# Side-chain substitutions in a nanobody designed against a DUF1330 protein

## The starting design

The starting design is a 119-residue nanobody (VHH), modelled with all three CDR loops against a DUF1330 domain-containing protein from Actinomycetota.

Target sequence: MATLVVLSTPRVGEEEALQTYVQQVMPLLVGAGGTVVKRVGITDVVAGSPGPGFVFVMDFEKVTTIQDVFRSPAYAALIPVRDRGFERMEILITEDLPSTGG

Starting nanobody sequence: QVQLAETGGGLVQPGGARTLSCAASESLSNLFFLGWYRQAPGKPRELVAEINRPDSTKYGDSLKGRFTISRDNAANTVNLQMNNLAPEDTALYYCNAKLLEGWELEDYWGQGTQVTVSS

Predicted complex (target, then binder):
Amino acid sequence: MATLVVLSTPRVGEEEALQTYVQQVMPLLVGAGGTVVKRVGITDVVAGSPGPGFVFVMDFEKVTTIQDVFRSPAYAALIPVRDRGFERMEILITEDLPSTGG
Amino acid sequence: QVQLAETGGGLVQPGGARTLSCAASESLSNLFFLGWYRQAPGKPRELVAEINRPDSTKYGDSLKGRFTISRDNAANTVNLQMNNLAPEDTALYYCNAKLLEGWELEDYWGQGTQVTVSS
């Protein structure tokens, strides 16, 4: 199991670019077998630098599935509109840590 | 559905100040953009101010630095401080919120609050 974690801050005044990116990236992620786990807005930052506005979490079968989406020409075509629509974007590919006693 | 309720409108003399407040039915943390728009009779609706997370702002060109948007997460309100009001600021002021539903950024609007600047 692999998990995609995205931390983002929408750029004020760039609603059209934001909508374009979301409408085009989500079919790529869902089409690759991703399942949305969580979408949350950050209310408070307890410690650290000012955080992103939102956290988005998707599960996938394996790490390489996620890597292939973000390496694809279809995703590459979205990078300009992503960077226009969001002032901050952190995209993290993760996997489960080993269980103890398991 | 997000419900928005504006308060603070009314009659004000030129040069005066007024604070508009907008209460949201959902936590402000769920909303991608929060803002104020206005519409004078016979004119298109125009942006007054917009705020994102973490509080970057954008203002309409015609406001000449007289307006300030802010939000209060504890009170679940977005506020517009308006200073040095002039007759051209007379308009119906609308609160707006944008929330991502499915893959679309959906707009929600309040019913508006009238600000009238009389000479």

Residues are numbered sequentially along each chain, without an antibody numbering scheme. Every structure and outcome here expresses how a predictive model sees the interface, and none comes from an experiment.

In CDR1, Phe32 rests on the target's Pro10, Leu18 and Phe54, while Phe33 covers Pro10, Arg11, Val12, Glu15 and Leu18. CDR2 lies across the target's strands and adjoining loops, where its Asn52 and Ser56 hydrogen-bond to the target's Glu87. CDR3 follows a helical stretch of the target from Glu15 to Met26, with the nanobody's Leu100 and Trp103 both against Val22.

Each variant is compared with the template, meaning the best design up to that point. Substitutions are always in the nanobody.

## K98N in CDR3

Lys98 of the starting design packs against the target's Glu15, and this variant replaces it with asparagine. Predicted binding is weaker, so the template is unchanged.

Asn98 only grazes Glu15. The shorter, neutral side chain probably gives up both reach and a favorable positive charge near the carboxylate.

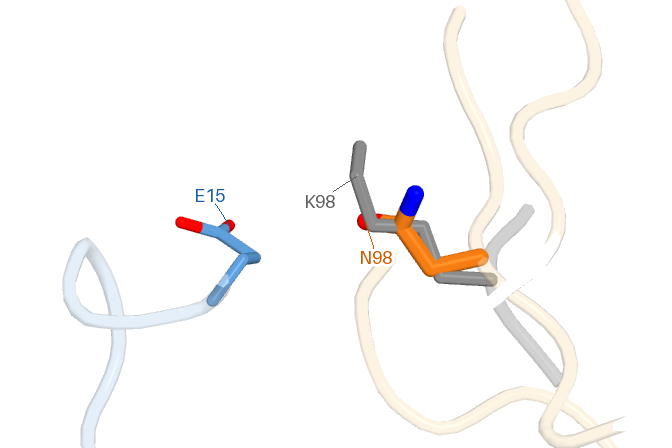
K98N beside Glu15, with the old side chain in gray, the new one in orange and the target in blue. The close-ups each come from a single predicted structure, whose polar contacts are dashed; the text follows the consensus of the predictions, so the two can differ.

## E104T in CDR3

Glu104, which hydrogen-bonds to Gln23 on the target's helix, becomes threonine. The predicted effect is positive, and this variant becomes the template.

Thr104 makes a hydrogen bond to the same glutamine, so the contacts alone do not explain the gain. A short side chain may lose less conformational freedom on binding than a long, flexible glutamate.

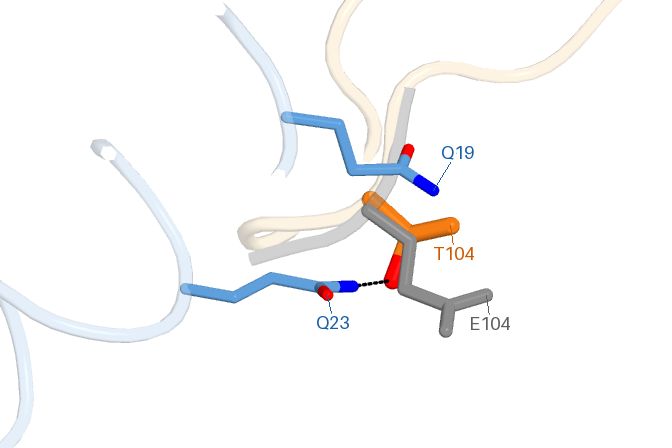
E104T with the target's Gln19 and Gln23.

## T104Y in CDR3

Tyrosine now takes the place of Thr104, the hydrogen-bond partner of the target's Gln23. The substitution is predicted to be deleterious, and threonine stays.

Tyr104 packs against Gln23 without the hydrogen bond. Elsewhere, the nanobody's Ser29 gains contact with Thr43 and its Leu105 with Leu18, but Trp103 comes off Val22. The large ring may shift the loop, at a cost the added packing does not repay.

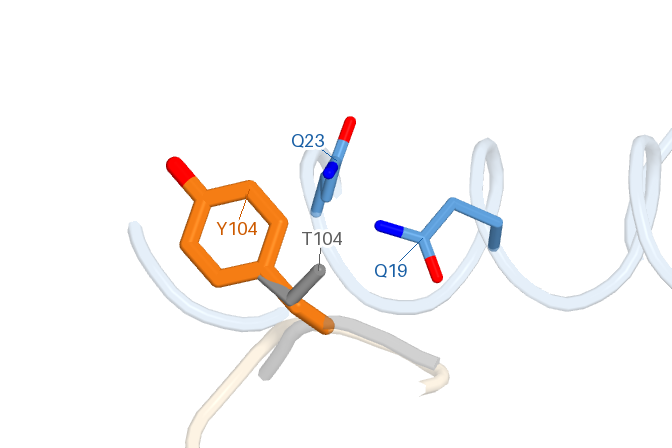
T104Y alongside Gln19 and Gln23 of the target.

## P54V in CDR2

Pro54 sits against Thr9, on a strand of the target, and is changed to valine. Predicted affinity is higher, and Val54 is carried forward with Thr104.

Valine also packs on Thr9, and the nearby Asn52 recovers the hydrogen bond to the target's Glu87 that it made in the starting design. Removing the proline ring frees the backbone, which may let CDR2 settle better while keeping a small hydrophobic group on the strand.

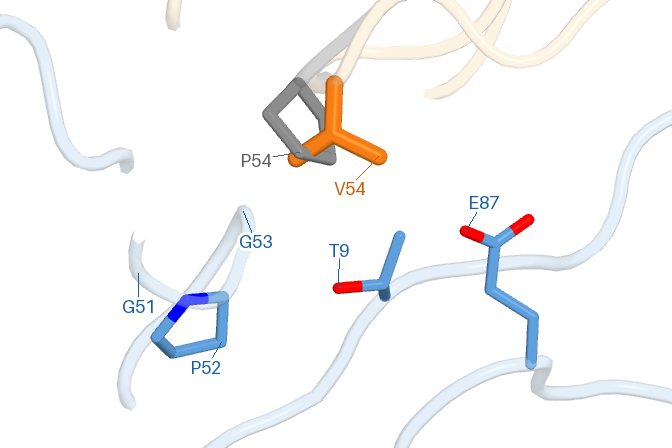
P54V with the target's Thr9, Gly51, Pro52, Gly53 and Glu87.

## N52D in CDR2

Asn52 packs on the target's Val12 and hydrogen-bonds to both the Pro10 backbone and Glu87. This variant puts aspartate there. By the model it is far less likely to bind, and the template keeps asparagine.

Asp52 still touches Val12, but the hydrogen bonds are gone. The nanobody's Val54 also leaves Thr9, while Glu50 gains packing on Val12. Although the two side chains are nearly identical in shape, aspartate lacks the amide NH2 that donates hydrogen bonds, and it brings a negative charge near Glu87. Both differences probably contribute.

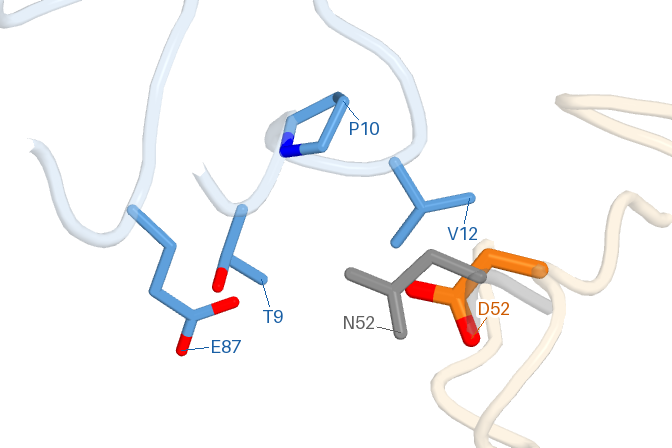
N52D among the target's Thr9, Pro10, Val12 and Glu87.

## E50Y in CDR2

Glu50 hydrogen-bonds to the backbone of the target's Gly13 and lies close to the like-charged Glu15. Tyrosine is substituted for it. The predicted effect is strongly negative, and Glu50 is retained.

The model cannot place this variant on the target with confidence, so there are no new contacts to interpret. Losing the Gly13 bond or crowding the loop with a ring could be responsible. A nearby like charge does not by itself make a residue dispensable.

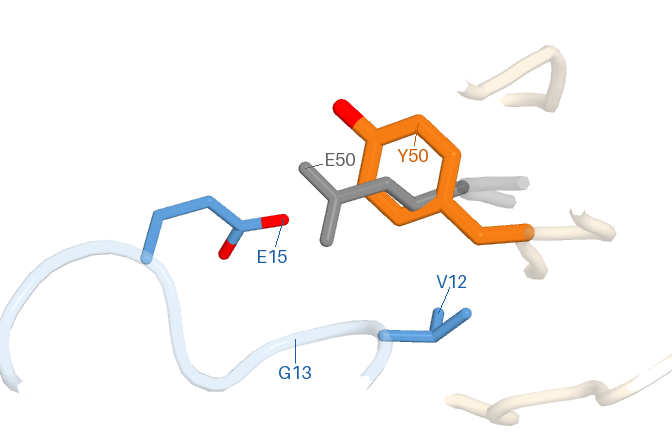
E50Y with Val12, Gly13 and Glu15 of the target.

## T104N in CDR3

In the model of the current template, Thr104 only brushes the target's Gln19 and Gln23. Changing it to asparagine is predicted to be neutral, so the template stands.

Asn104 hydrogen-bonds to Gln23. The position seems to accept another short polar residue, although drawing this bond in the structure brings no clear benefit.

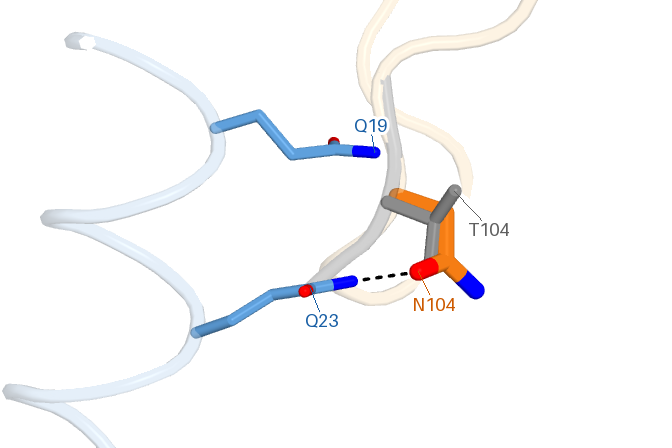
K-free close-up aside

## K98R in CDR3

Lys98, which packs on the target's Glu15, is exchanged for arginine. Predicted affinity is lower, and lysine remains.

Arg98 packs on Glu15 and forms a salt bridge with it, and the nanobody's Glu50 gains contact with Val12. These contacts do not account for the loss. Since asparagine also fares worse, the site may suit lysine's particular combination of reach and slimness, with charge alone being insufficient.

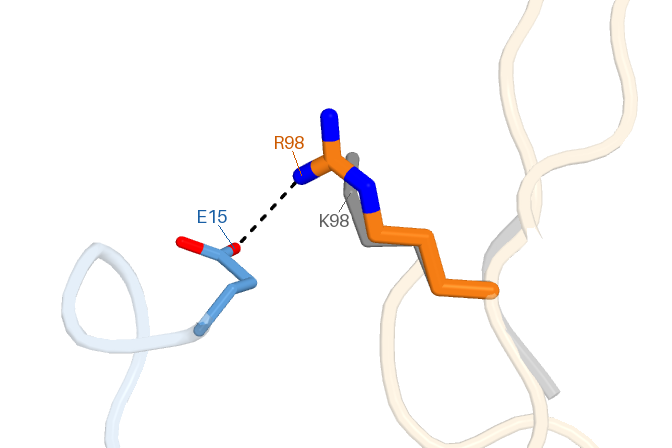
K98R next to the target's Glu15.

## R53I in CDR2

In the template, Arg53 hydrogen-bonds to the backbone of the target's Ile42 and packs on its Phe54. With isoleucine in this position, predicted binding is about the same, and the substitution is not adopted.

Ile53 packs on the target's Gly53 and Phe54 and makes no bond to Ile42. Either arginine's hydrogen bond is worth little, or the hydrophobic contact makes up for it.

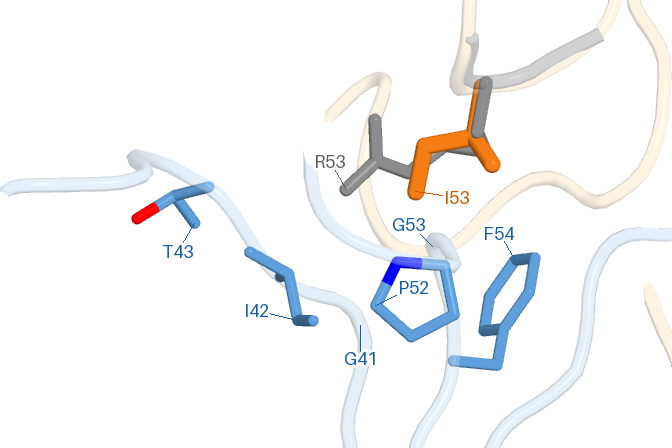
R53I with the target's Gly41, Ile42, Thr43, Pro52, Gly53 and Phe54.

## S56Y in CDR2

Ser56, a hydrogen-bond partner of the target's Glu87, becomes tyrosine. The model rates this variant less likely to bind, so serine is kept.

Tyr56 leans on Glu87 without hydrogen-bonding to it, and Asn52 loses its own bond to that glutamate. Tyrosine has a hydroxyl too, but holds it much farther from the backbone. Its ring probably disturbs the polar arrangement around Glu87.

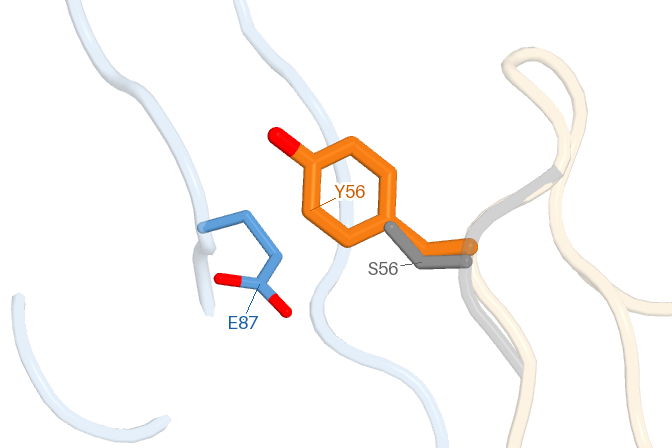
S56Y beside Glu87 of the target.

## F32Y in CDR1

Phe32 lies on the hydrophobic patch formed by the target's Pro10, Leu18 and Phe54. Tyrosine adds a hydroxyl to its ring. The predicted effect is negligible, and the template does not change.

Tyr32 packs on the same residues. The aromatic ring appears to do the work, with the hydroxyl tolerated but finding no partner on the target.

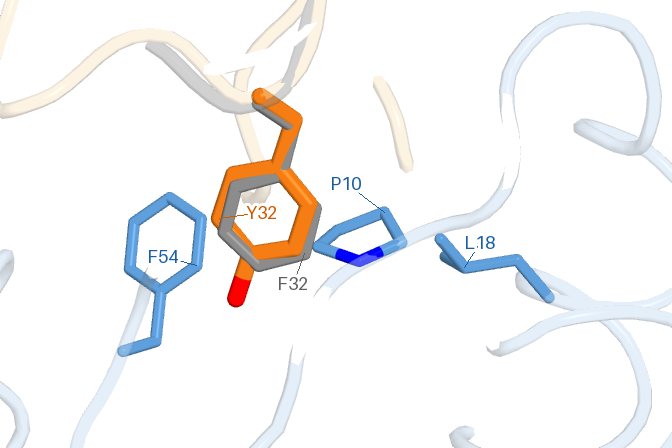
F32Y against the target's Pro10, Leu18 and Phe54.

## G102W in CDR3

Gly102 hydrogen-bonds through its backbone to the target's Arg39, and this variant replaces it with tryptophan. Predicted binding is weaker, so glycine stays.

Trp102 makes only glancing contact with Val22, and the bond to Arg39 is lost. Glycine can adopt backbone angles that are unfavorable for other residues, and the loop may need that freedom to approach Arg39.

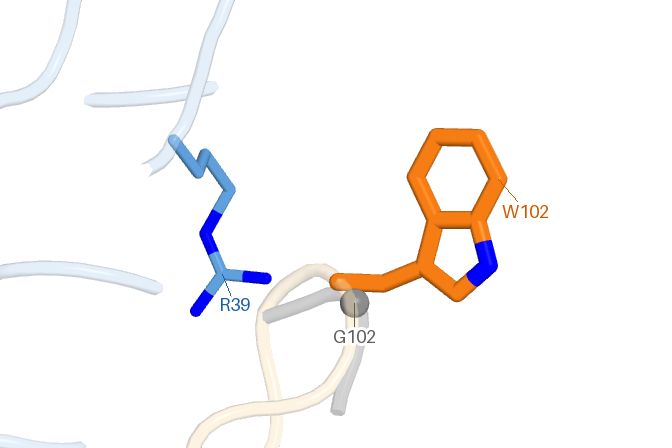
G102W with Arg39 of the target.

## R53A in CDR2

Arg53, with its hydrogen bond to the target's Ile42 backbone and its packing on Phe54, is cut back to alanine. This is predicted to be beneficial, and Ala53 joins Val54 and Thr104 in the template.

Ala53 keeps only the contact with Phe54. Since isoleucine merely matches arginine, removing the charge is unlikely to be the whole explanation. Small size may be what helps, letting CDR2 sit against the strands without having to accommodate a bulky group.

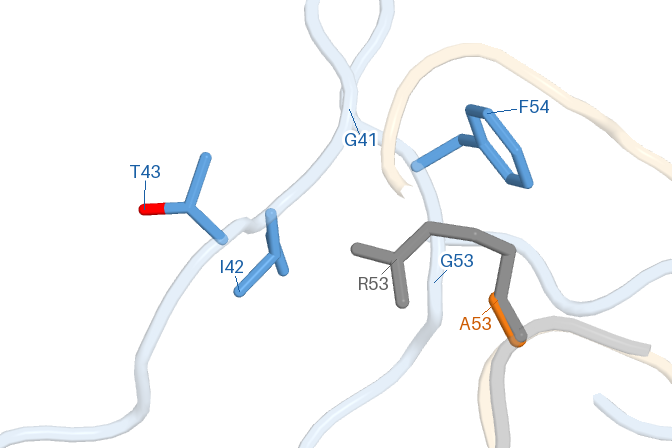
R53A with the target's Gly41, Ile42, Thr43, Gly53 and Phe54.

## D55G in CDR2

Asp55 has no persistent contact with the target and is changed to glycine. Predicted affinity is essentially unchanged, and the template keeps aspartate.

Gly55 does not engage the target either. Neither the lost charge nor the added flexibility seems to matter much here.

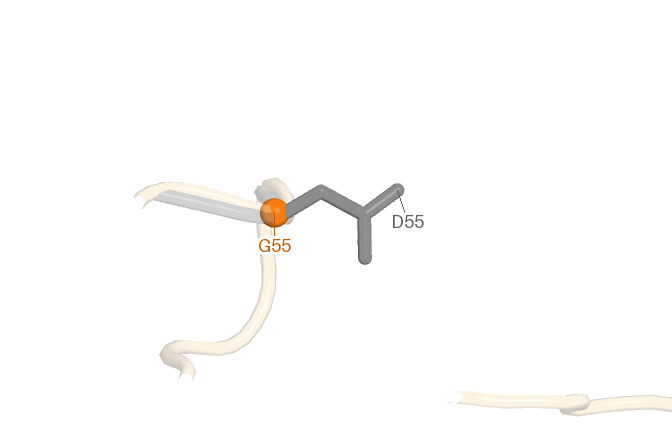
D55G, with no target residue near enough to be drawn.

## I51V in CDR2

Ile51 makes only marginal contact with the target's Val12, and valine shortens it by one carbon. The substitution is predicted to be neutral and is not carried forward.

Val51 is just as peripheral to Val12. A conservative change at a position so little involved probably leaves the interface as it is.

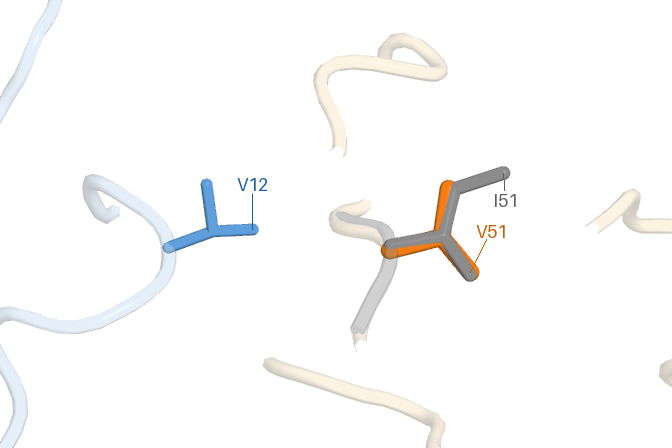
I51V near the target's Val12.

## F32Y in CDR1, with Ala53 present

Phe32 still packs on the target's Pro10, Leu18 and Phe54, and tyrosine is now tried in the template containing Ala53. The variant is about as likely to bind, by the model, so phenylalanine remains.

Tyr32 preserves that packing, while Gly102 loses its backbone bond to the target's Arg39 at no evident cost. This suggests that the penalty for G102W involves more than the loss of that bond.

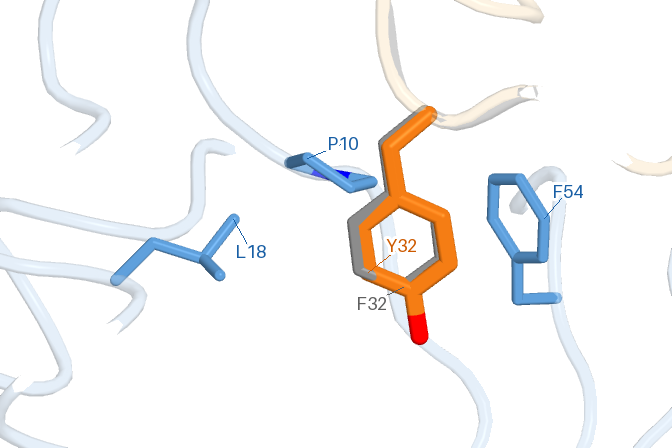
F32Y with Pro10, Leu18 and Phe54 of the target.

## T104D in CDR3

Thr104, which hydrogen-bonds to the target's Gln23 in this template, becomes aspartate. Predicted binding holds about level, and threonine is retained.

Asp104 also bonds to Gln23. Because a negative charge is tolerated, the original glutamate's disadvantage more plausibly comes from its length. Threonine, asparagine and aspartate are all short and polar, and they behave alike.

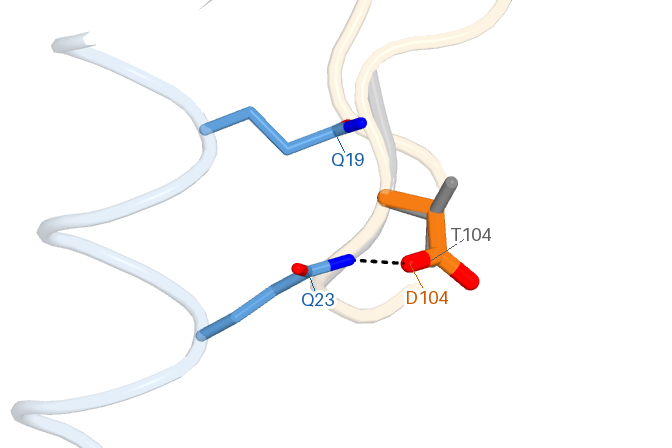
T104D beside the target's Gln19 and Gln23.

## The resulting design

The best design overall carries R53A, P54V and E104T. Its predicted binding is far stronger than that of the starting design, and its interface is modelled with confidence.

Final nanobody sequence: QVQLAETGGGLVQPGGARTLSCAASESLSNLFFLGWYRQAPGKPRELVAEINAVDSTKYGDSLKGRFTISRDNAANTVNLQMNNLAPEDTALYYCNAKLLEGWTLEDYWGQGTQVTVSS

Trp103, though never substituted, now lies against the target's Val22, Met26, Val36, Arg39 and Phe56, and its backbone hydrogen-bonds to Gln19.

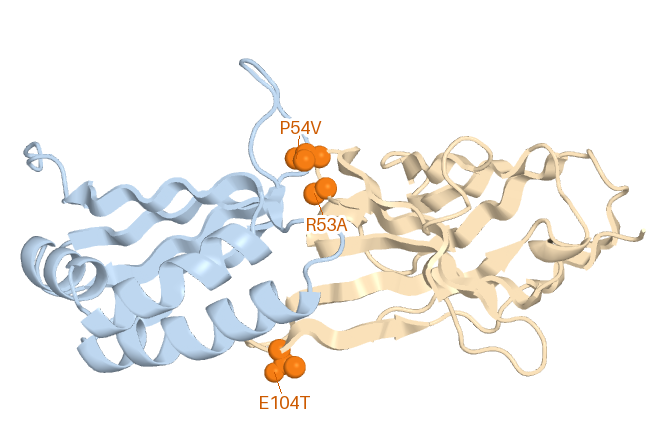
The whole final complex, with the target in pale blue, the nanobody in pale orange and the side chains that differ from the start as orange spheres.

## What this target wants from a binder

The predictions favor an aromatic ring at nanobody position 32, either phenylalanine or tyrosine, over the target's Pro10, Leu18 and Phe54. Phe33, Leu100 and Trp103 supply much of the remaining hydrophobic contact, though no variant tests them.

In CDR2, they favor short hydrogen-bond donors, Asn52 and Ser56, facing the target's Glu87, and Glu50 beside the Gly13 backbone. Alanine at 53 and valine at 54 suit the target's strand surface, while positions 51 and 55 tolerate the changes tried. In CDR3, the preferences are lysine at 98 near the target's Glu15, glycine at 102, and a short polar residue at 104 near Gln23.

The predictions argue most strongly against aspartate at 52 and tyrosine at 50. They also disfavor large rings at 56, 102 and 104, and either asparagine or arginine at 98. Overall, the modelled site appears to reward compact side chains around the existing aromatic contacts, and an extra salt bridge or hydrogen bond does not guarantee stronger predicted binding.